Q: A phenylalanine on one of the target's helices stands out at this site, with neighbouring tyrosine and isoleucine side chains of a nanobody resting against it. The target is a winged helix-turn-helix domain-containing protein.

The target sequence: MEKATEIKLTKSEQRVFDYMVQFGSITSLEAITDLGNTRLSATIFTLKKKGVVIGGETITVTNRFKEKRYVKRYYIG

The starting nanobody: QLQLVESGGGLVQAGGSMRLSCAASRNISDYETGWHRQAPGKQRELVAKIFRRYIIYADSVKGRFTISRDNTKNTVYLQMNSLKVEDTAVYYCAALDLGTLYDYWGQGTQVTVSS

How does this binder sit?

A: Numbered sequentially along each chain, not by an antibody scheme, that residue is target Phe17, touched by the binder's Tyr54 and Ile56 in CDR2. Binder Ile55 pairs its backbone with target Thr5 and Ile7, while CDR3 leucines cover target Val21, Gln22 and Phe23. All structures and outcomes here are computed predictions, judged at the interface rather than measured.

Q: What does glutamine in place of the binder's Arg52, in CDR2, do?

A: Predicted binding is far weaker. Arginine hydrogen-bonds to the backbone of target Ile76 and Gly77, and with glutamine the binder cannot be placed reliably. The shorter side chain may fail to reach that backbone. The starting design remains the incumbent, the best so far.

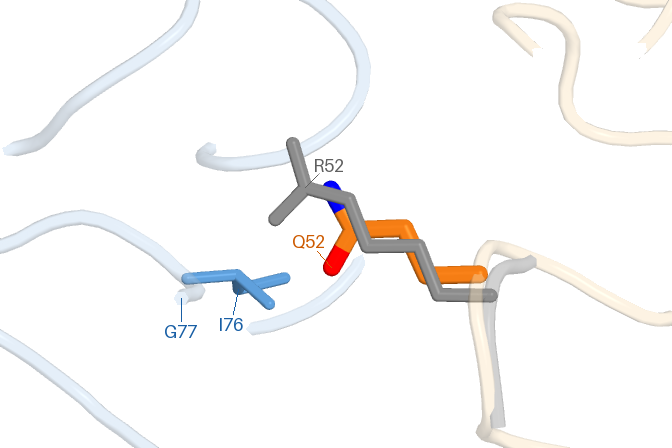
Glutamine in place of Arg52 near target Ile76 and Gly77, with the old side chain gray, the new one orange and target residues blue. Each close-up shows one of several predicted models, with close polar atoms joined by dashes; some don't hold up in repeat predictions, and the text doesn't count them.

Q: And leucine in place of Arg52?

A: It scores below the incumbent and is dropped. Leucine's side chain cannot donate arginine's hydrogen bonds, a plausible cost, though the pose is too uncertain to show what it does instead.

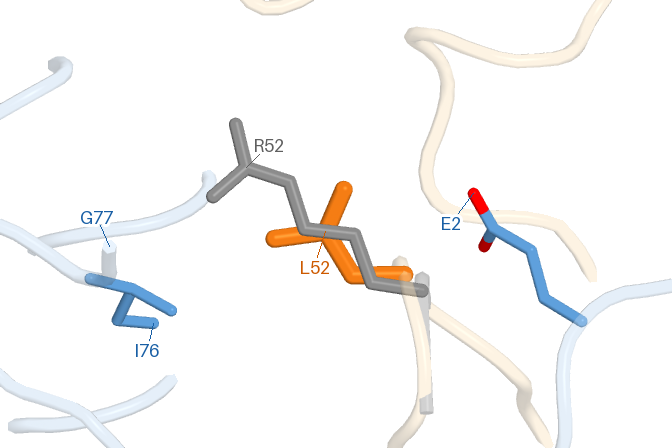
Leucine in place of Arg52, near target Glu2, Ile76 and Gly77.

Q: Further along CDR2, what about threonine in place of Ile55 with leucine in place of Ile56?

A: The modelled interaction gets much weaker, so neither stays. Ile55 lies against target Ala4, and Ile56 against target Ile7 and Phe17. Leucine's different branching might fit that hydrophobic patch poorly, but there is no dependable pose, and this step does not separate the edits.

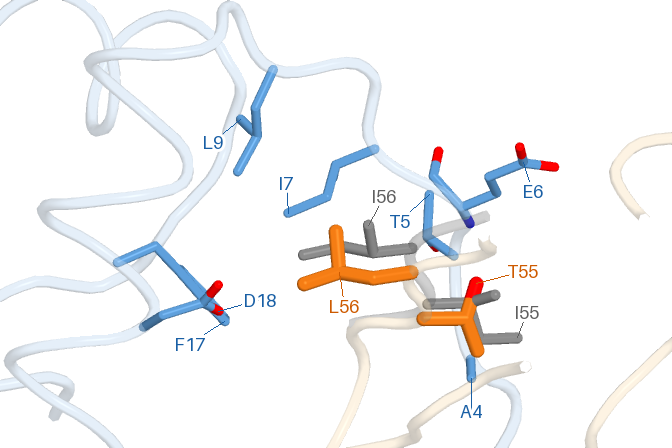
Threonine in place of Ile55 and leucine in place of Ile56, near target Ala4, Ile7 and Phe17.

Q: How does asparagine in place of Tyr57, also in CDR2, fare?

A: Predicted binding is stronger, making this the incumbent. Tyrosine only leans on target Glu6, whereas asparagine also hydrogen-bonds to it, and binder Ile55 now touches it too. A small polar donor seems to suit this acidic residue better than a ring.

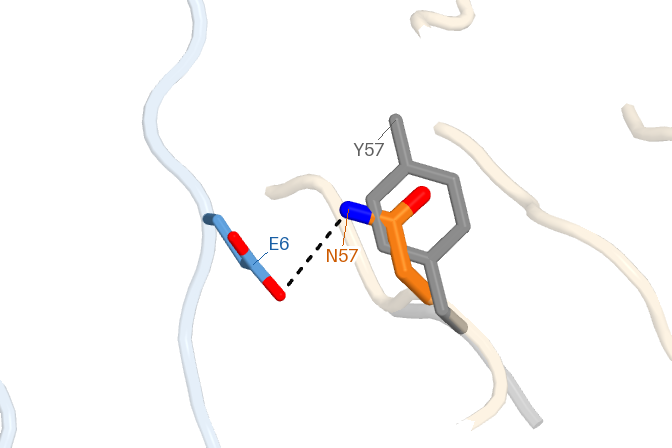
Asparagine in place of Tyr57, beside target Glu6.

Q: With Asn57 present, what of leucine in place of Arg52 and threonine in place of Ile55?

A: The pair scores below the incumbent and is set aside. Leucine only grazes target Ile76, where arginine makes a hydrogen bond. Threonine keeps the backbone pairing but gives up packing against target Ala4 and Glu6. Binder Arg53 gains contact with target Val53, while binder Tyr54 loses target Ile76.

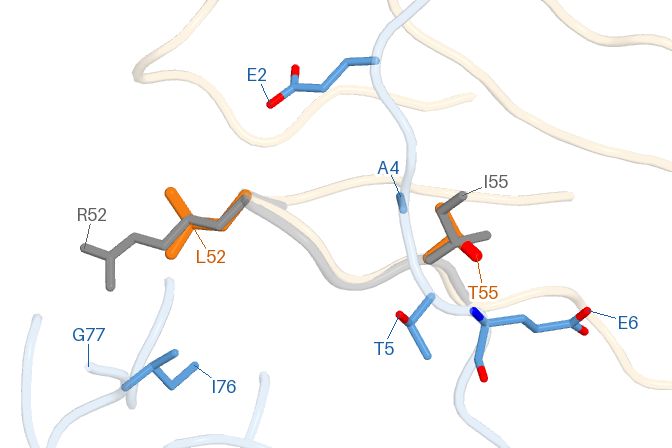
Leucine in place of Arg52 and threonine in place of Ile55, near target Ala4, Glu6 and Ile76.

Q: And serine in place of Thr33, in CDR1, with threonine in place of Ile55?

A: Predicted binding is about unchanged, and the incumbent stays. Neither residue at 33 touches the target steadily. Thr55 keeps the pairing and adds a hydrogen bond to target Glu6's backbone, perhaps offsetting its lost packing and binder Ile50's lost contact with target Ala4.

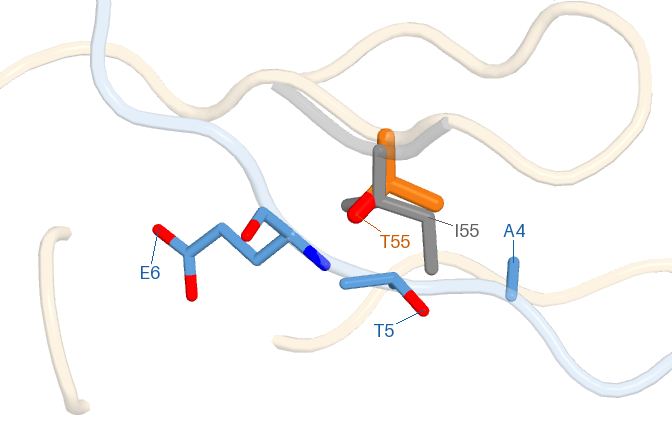
Threonine in place of Ile55, beside target Ala4, Thr5 and Glu6.

Q: What about valine in place of Phe51, leucine in place of Arg52 and threonine in place of Ile55, all in CDR2?

A: The modelled interaction gets stronger, and all three carry forward. Phe51 touches target Val21 and Ile76, whereas valine touches Val21 and Phe17. Leu52 now settles against target Ile76, Thr55 keeps its pairing, and binder Arg53 hydrogen-bonds to target Gly77's backbone. Binder Glu32, Tyr54 and Asn57 lose some packing.

Only valine distinguishes this from the earlier Leu52 and Thr55 pair, so it makes the difference in this setting. Removing the ring may give leucine room to reach Ile76.

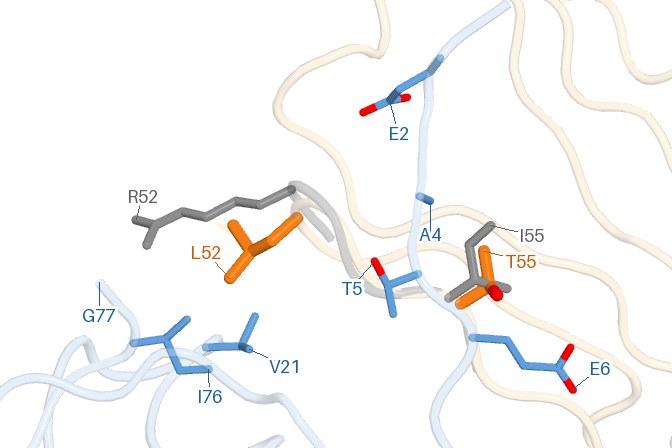
Leucine in place of Arg52 and threonine in place of Ile55, near target Thr5, Val21 and Ile76.

Q: What follows from arginine in place of Leu52, isoleucine in place of Thr55 and, in CDR3, tryptophan in place of Tyr102?

A: This step scores far below the incumbent and is discarded. Arginine hardly meets target Ile76, Ile55 regains target Ala4 and Glu6, and position 102 has no steady contact either way. Binder framework residues Arg69 and Asn71 lose hydrogen bonds to target Glu2, and binder Tyr77 leaves target Met1. Those losses may matter, but no single edit can be blamed.

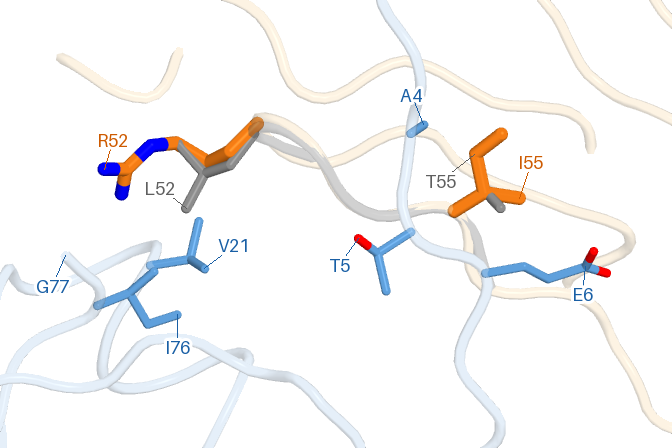
Arginine in place of Leu52 and isoleucine in place of Thr55, near target Ala4, Glu6 and Ile76.

Q: And methionine in place of Glu32, in CDR1, with leucine in place of Thr55?

A: Predicted binding is much weaker, so both are dropped. Glu32 sits near target Asp18, and removing that like charge might be expected to help. But no trustworthy pose emerges, leaving Thr55's backbone pairing unconfirmed for leucine and the loss unexplained.

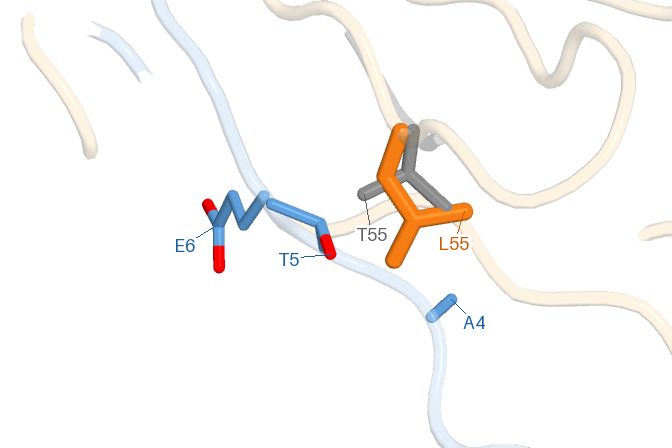
Leucine in place of Thr55, beside target Ala4, Thr5 and Glu6.

Q: What does asparagine in place of Asp30 do?

A: It scores level with the incumbent and is not kept. The edit removes a charge in CDR1, but neither side chain holds a contact with the target.

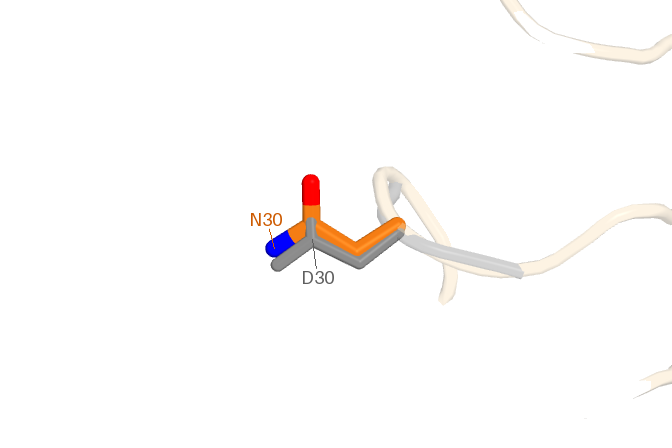
Asparagine in place of Asp30, with no target residue near enough to draw.

Q: How about serine in place of Thr33 with proline in place of Asp103, in CDR3?

A: Predicted binding is stronger, and both join the incumbent. Neither position contacts the target steadily, before or after, though binder Leu52 gains target Val21. Proline restricts the backbone and might shape the loop, but the contacts give no direct explanation, and neither edit earns the credit alone.

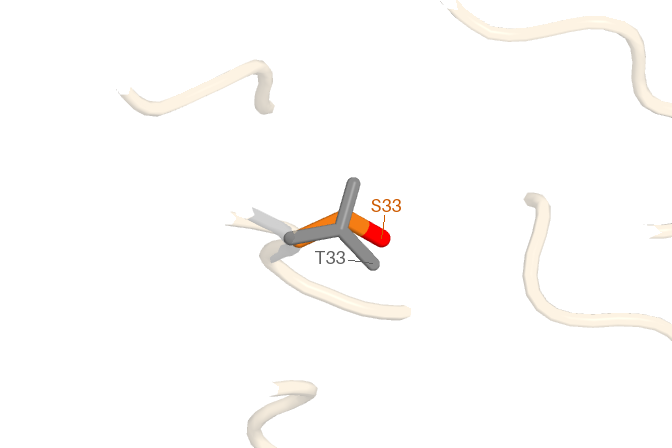
Serine in place of Thr33, with no target residue within drawing range.

Q: And tryptophan in place of Thr55?

A: The modelled interaction gets weaker, so threonine stays. Tryptophan keeps the backbone pairing and spreads over target Ala4, Thr5 and Glu6. However, binder Leu52 loses target Val21, binder Ile56 loses target Gln14, and Asn57 loses its hydrogen bond to Glu6. The large ring appears to gain contact at its neighbours' expense.

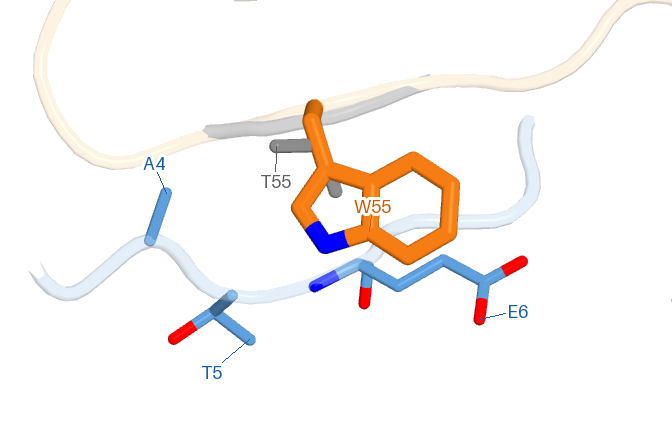
Tryptophan in place of Thr55, beside target Ala4, Thr5 and Glu6.

Q: Within CDR2, what of valine in place of Ile50, glutamine in place of Leu52 and valine in place of Ile56?

A: They score far below the incumbent, which stands. Ile50 covers target Ala4, Leu52 covers Val21 and Ile76, and Ile56 covers Ile7, Gln14 and Phe17. Shortening two side chains and making another polar probably erodes this packing, though the variant has no reliable pose to confirm it.

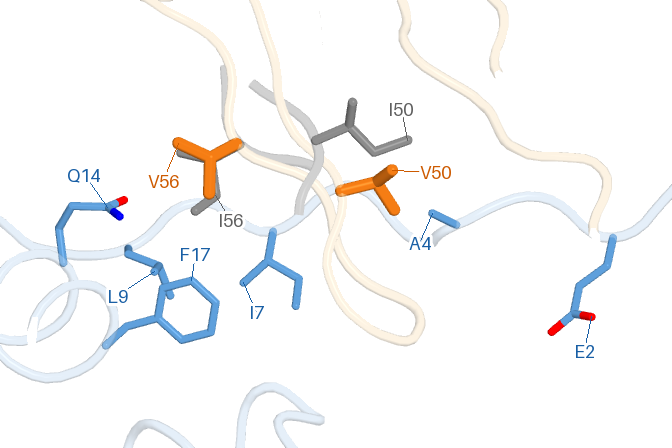
Valine in place of both Ile50 and Ile56, near target Ala4, Ile7, Gln14 and Phe17.

Q: What about tyrosine in place of Arg53, phenylalanine in place of Thr55 and, in CDR3, valine in place of Leu96?

A: Predicted binding is far weaker, and none is kept. Tyr53 holds the backbone bond to target Thr5 but lacks arginine's bond to Gly77. The shorter Val96 loses target Gln22. Phe55 packs much as tryptophan does, while binder Leu52 loses target Val21 and Ile56 loses target Gln14 and Phe17. Any of these could contribute.

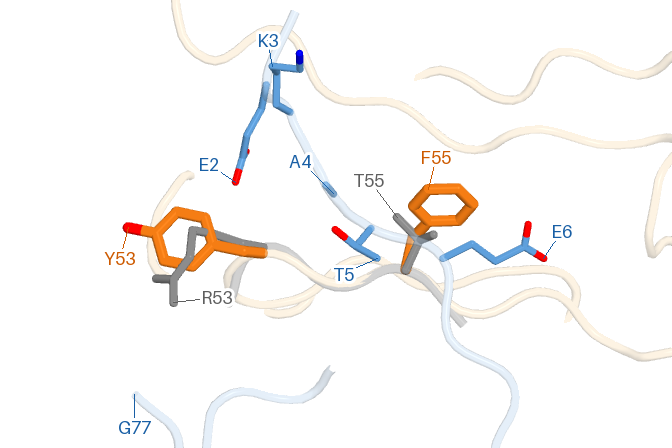
Tyrosine in place of Arg53 and phenylalanine in place of Thr55, near target Ala4, Thr5, Glu6 and Gly77.

Q: And arginine in place of Leu52 on its own?

A: The modelled interaction is about the same, and leucine stays. Arginine loses target Val21 but touches Ile76 and hydrogen-bonds to its backbone, apparently an even trade. Since arginine beats leucine in the starting design, the preference seems to depend on the surroundings, possibly position 51.

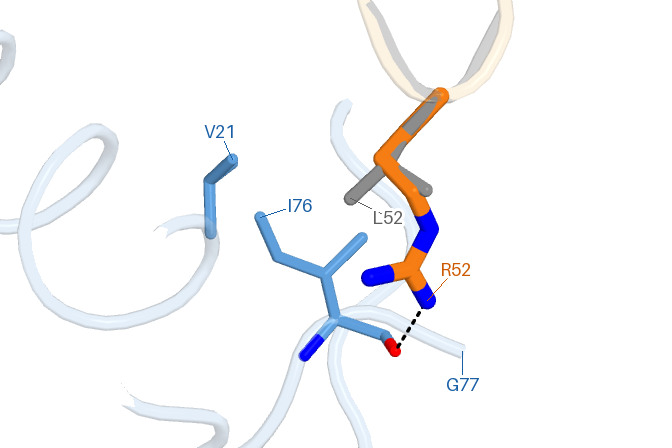
Arginine in place of Leu52, near target Val21, Ile76 and Gly77.

Q: How do methionine in place of Val51, tyrosine in place of Arg53 and asparagine in place of Thr55 fare?

A: Together they score far below the incumbent and are dropped. The edits put at risk valine's fit against target Phe17 and Val21 and arginine's bond to target Gly77. With the binder's placement uncertain, the cause stays open.

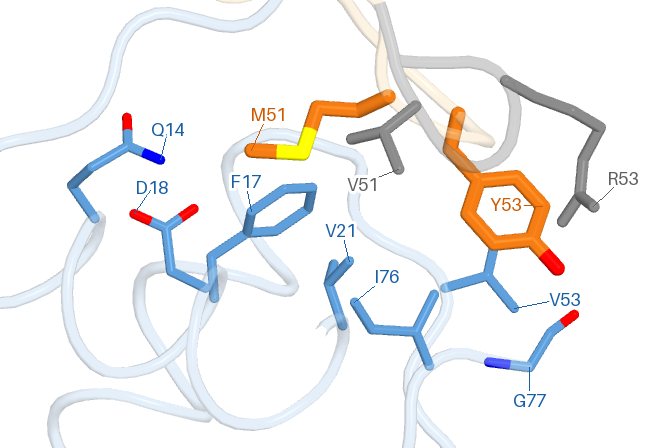
Methionine in place of Val51 and tyrosine in place of Arg53, laid onto the earlier design's pose near target Phe17, Val21 and Gly77.

Q: What about phenylalanine in place of Val51 with proline in place of Tyr54?

A: The modelled interaction gets far weaker, and the incumbent holds. Tyr54 nestles against target Ile7, Phe17 and Val52 and hydrogen-bonds to Val53's backbone. Proline lacks its aromatic ring and hydroxyl, and Phe51 may crowd binder Leu52. Both reasons are inferences, since no pose is convincing.

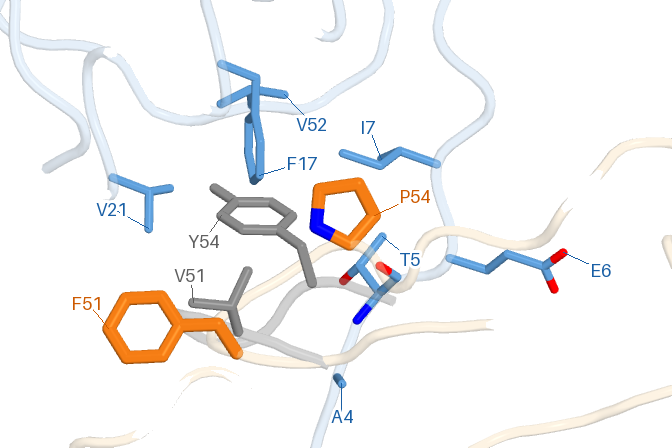
Phenylalanine in place of Val51 and proline in place of Tyr54, laid onto the earlier design's pose near target Ile7, Phe17, Val21 and Val52.

Q: And proline in place of Arg53, with isoleucine in place of Leu98 and tryptophan in place of Leu101 in CDR3?

A: Predicted binding is much weaker, so none carries forward. Proline keeps the backbone bond to target Thr5 but loses Gly77. Ile98 leaves target Val21, and Trp101 trades target Phe23 for Val21. Contacts also shift across CDR2, with binder Ile50 losing target Ala4 and Leu52 moving from target Val21 to Glu2, suggesting a broadly altered fit.

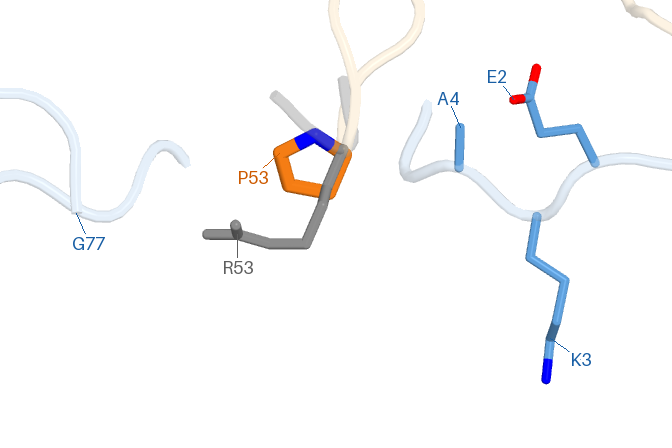
Proline in place of Arg53, near target Glu2, Lys3, Ala4 and Gly77.

Q: Which design is best overall?

A: It carries Ser33, Val51, Leu52, Thr55, Asn57 and Pro103, and scores far above the start with a confidently predicted interface.

Its sequence: QLQLVESGGGLVQAGGSMRLSCAASRNISDYESGWHRQAPGKQRELVAKIVLRYTINADSVKGRFTISRDNTKNTVYLQMNSLKVEDTAVYYCAALDLGTLYPYWGQGTQVTVSS

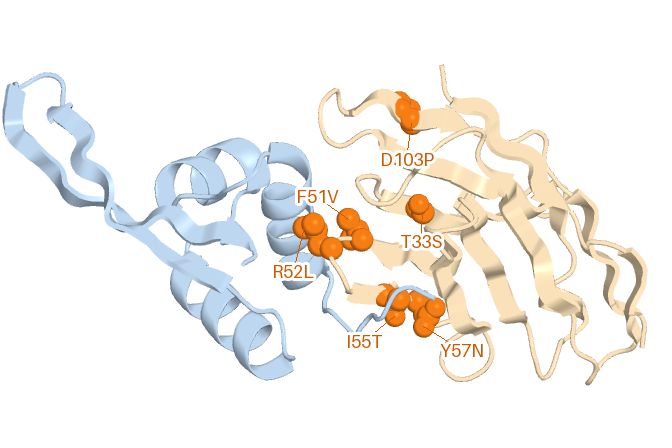
The whole final complex, with the target pale blue, the binder pale orange and side chains that differ from the start as orange spheres.

Q: What does this target want from a binder?

A: The predictions favor a CDR2 whose backbone, at 53 and 55, pairs with target Thr5 and Ile7, while Val51, Tyr54 and Ile56 gather around target Phe17. They favor a compact hydrophobic residue at 51 beside Leu52, with arginine about equal at 52 in the final setting, and a small hydrogen-bond donor at 57 for target Glu6.

The best model also keeps binder Arg53 reaching target Gly77, Lys49 in a salt bridge with target Asp18, CDR3 leucines over target Val21 to Phe23, and the framework against target Met1 and Glu2, though no step isolates these contributions.

The predictions disfavor glutamine at 52 and a bulky ring at 55. Combinations that replace Arg53, Tyr54 or Ile56 all score far lower too, so those side chains are best retained.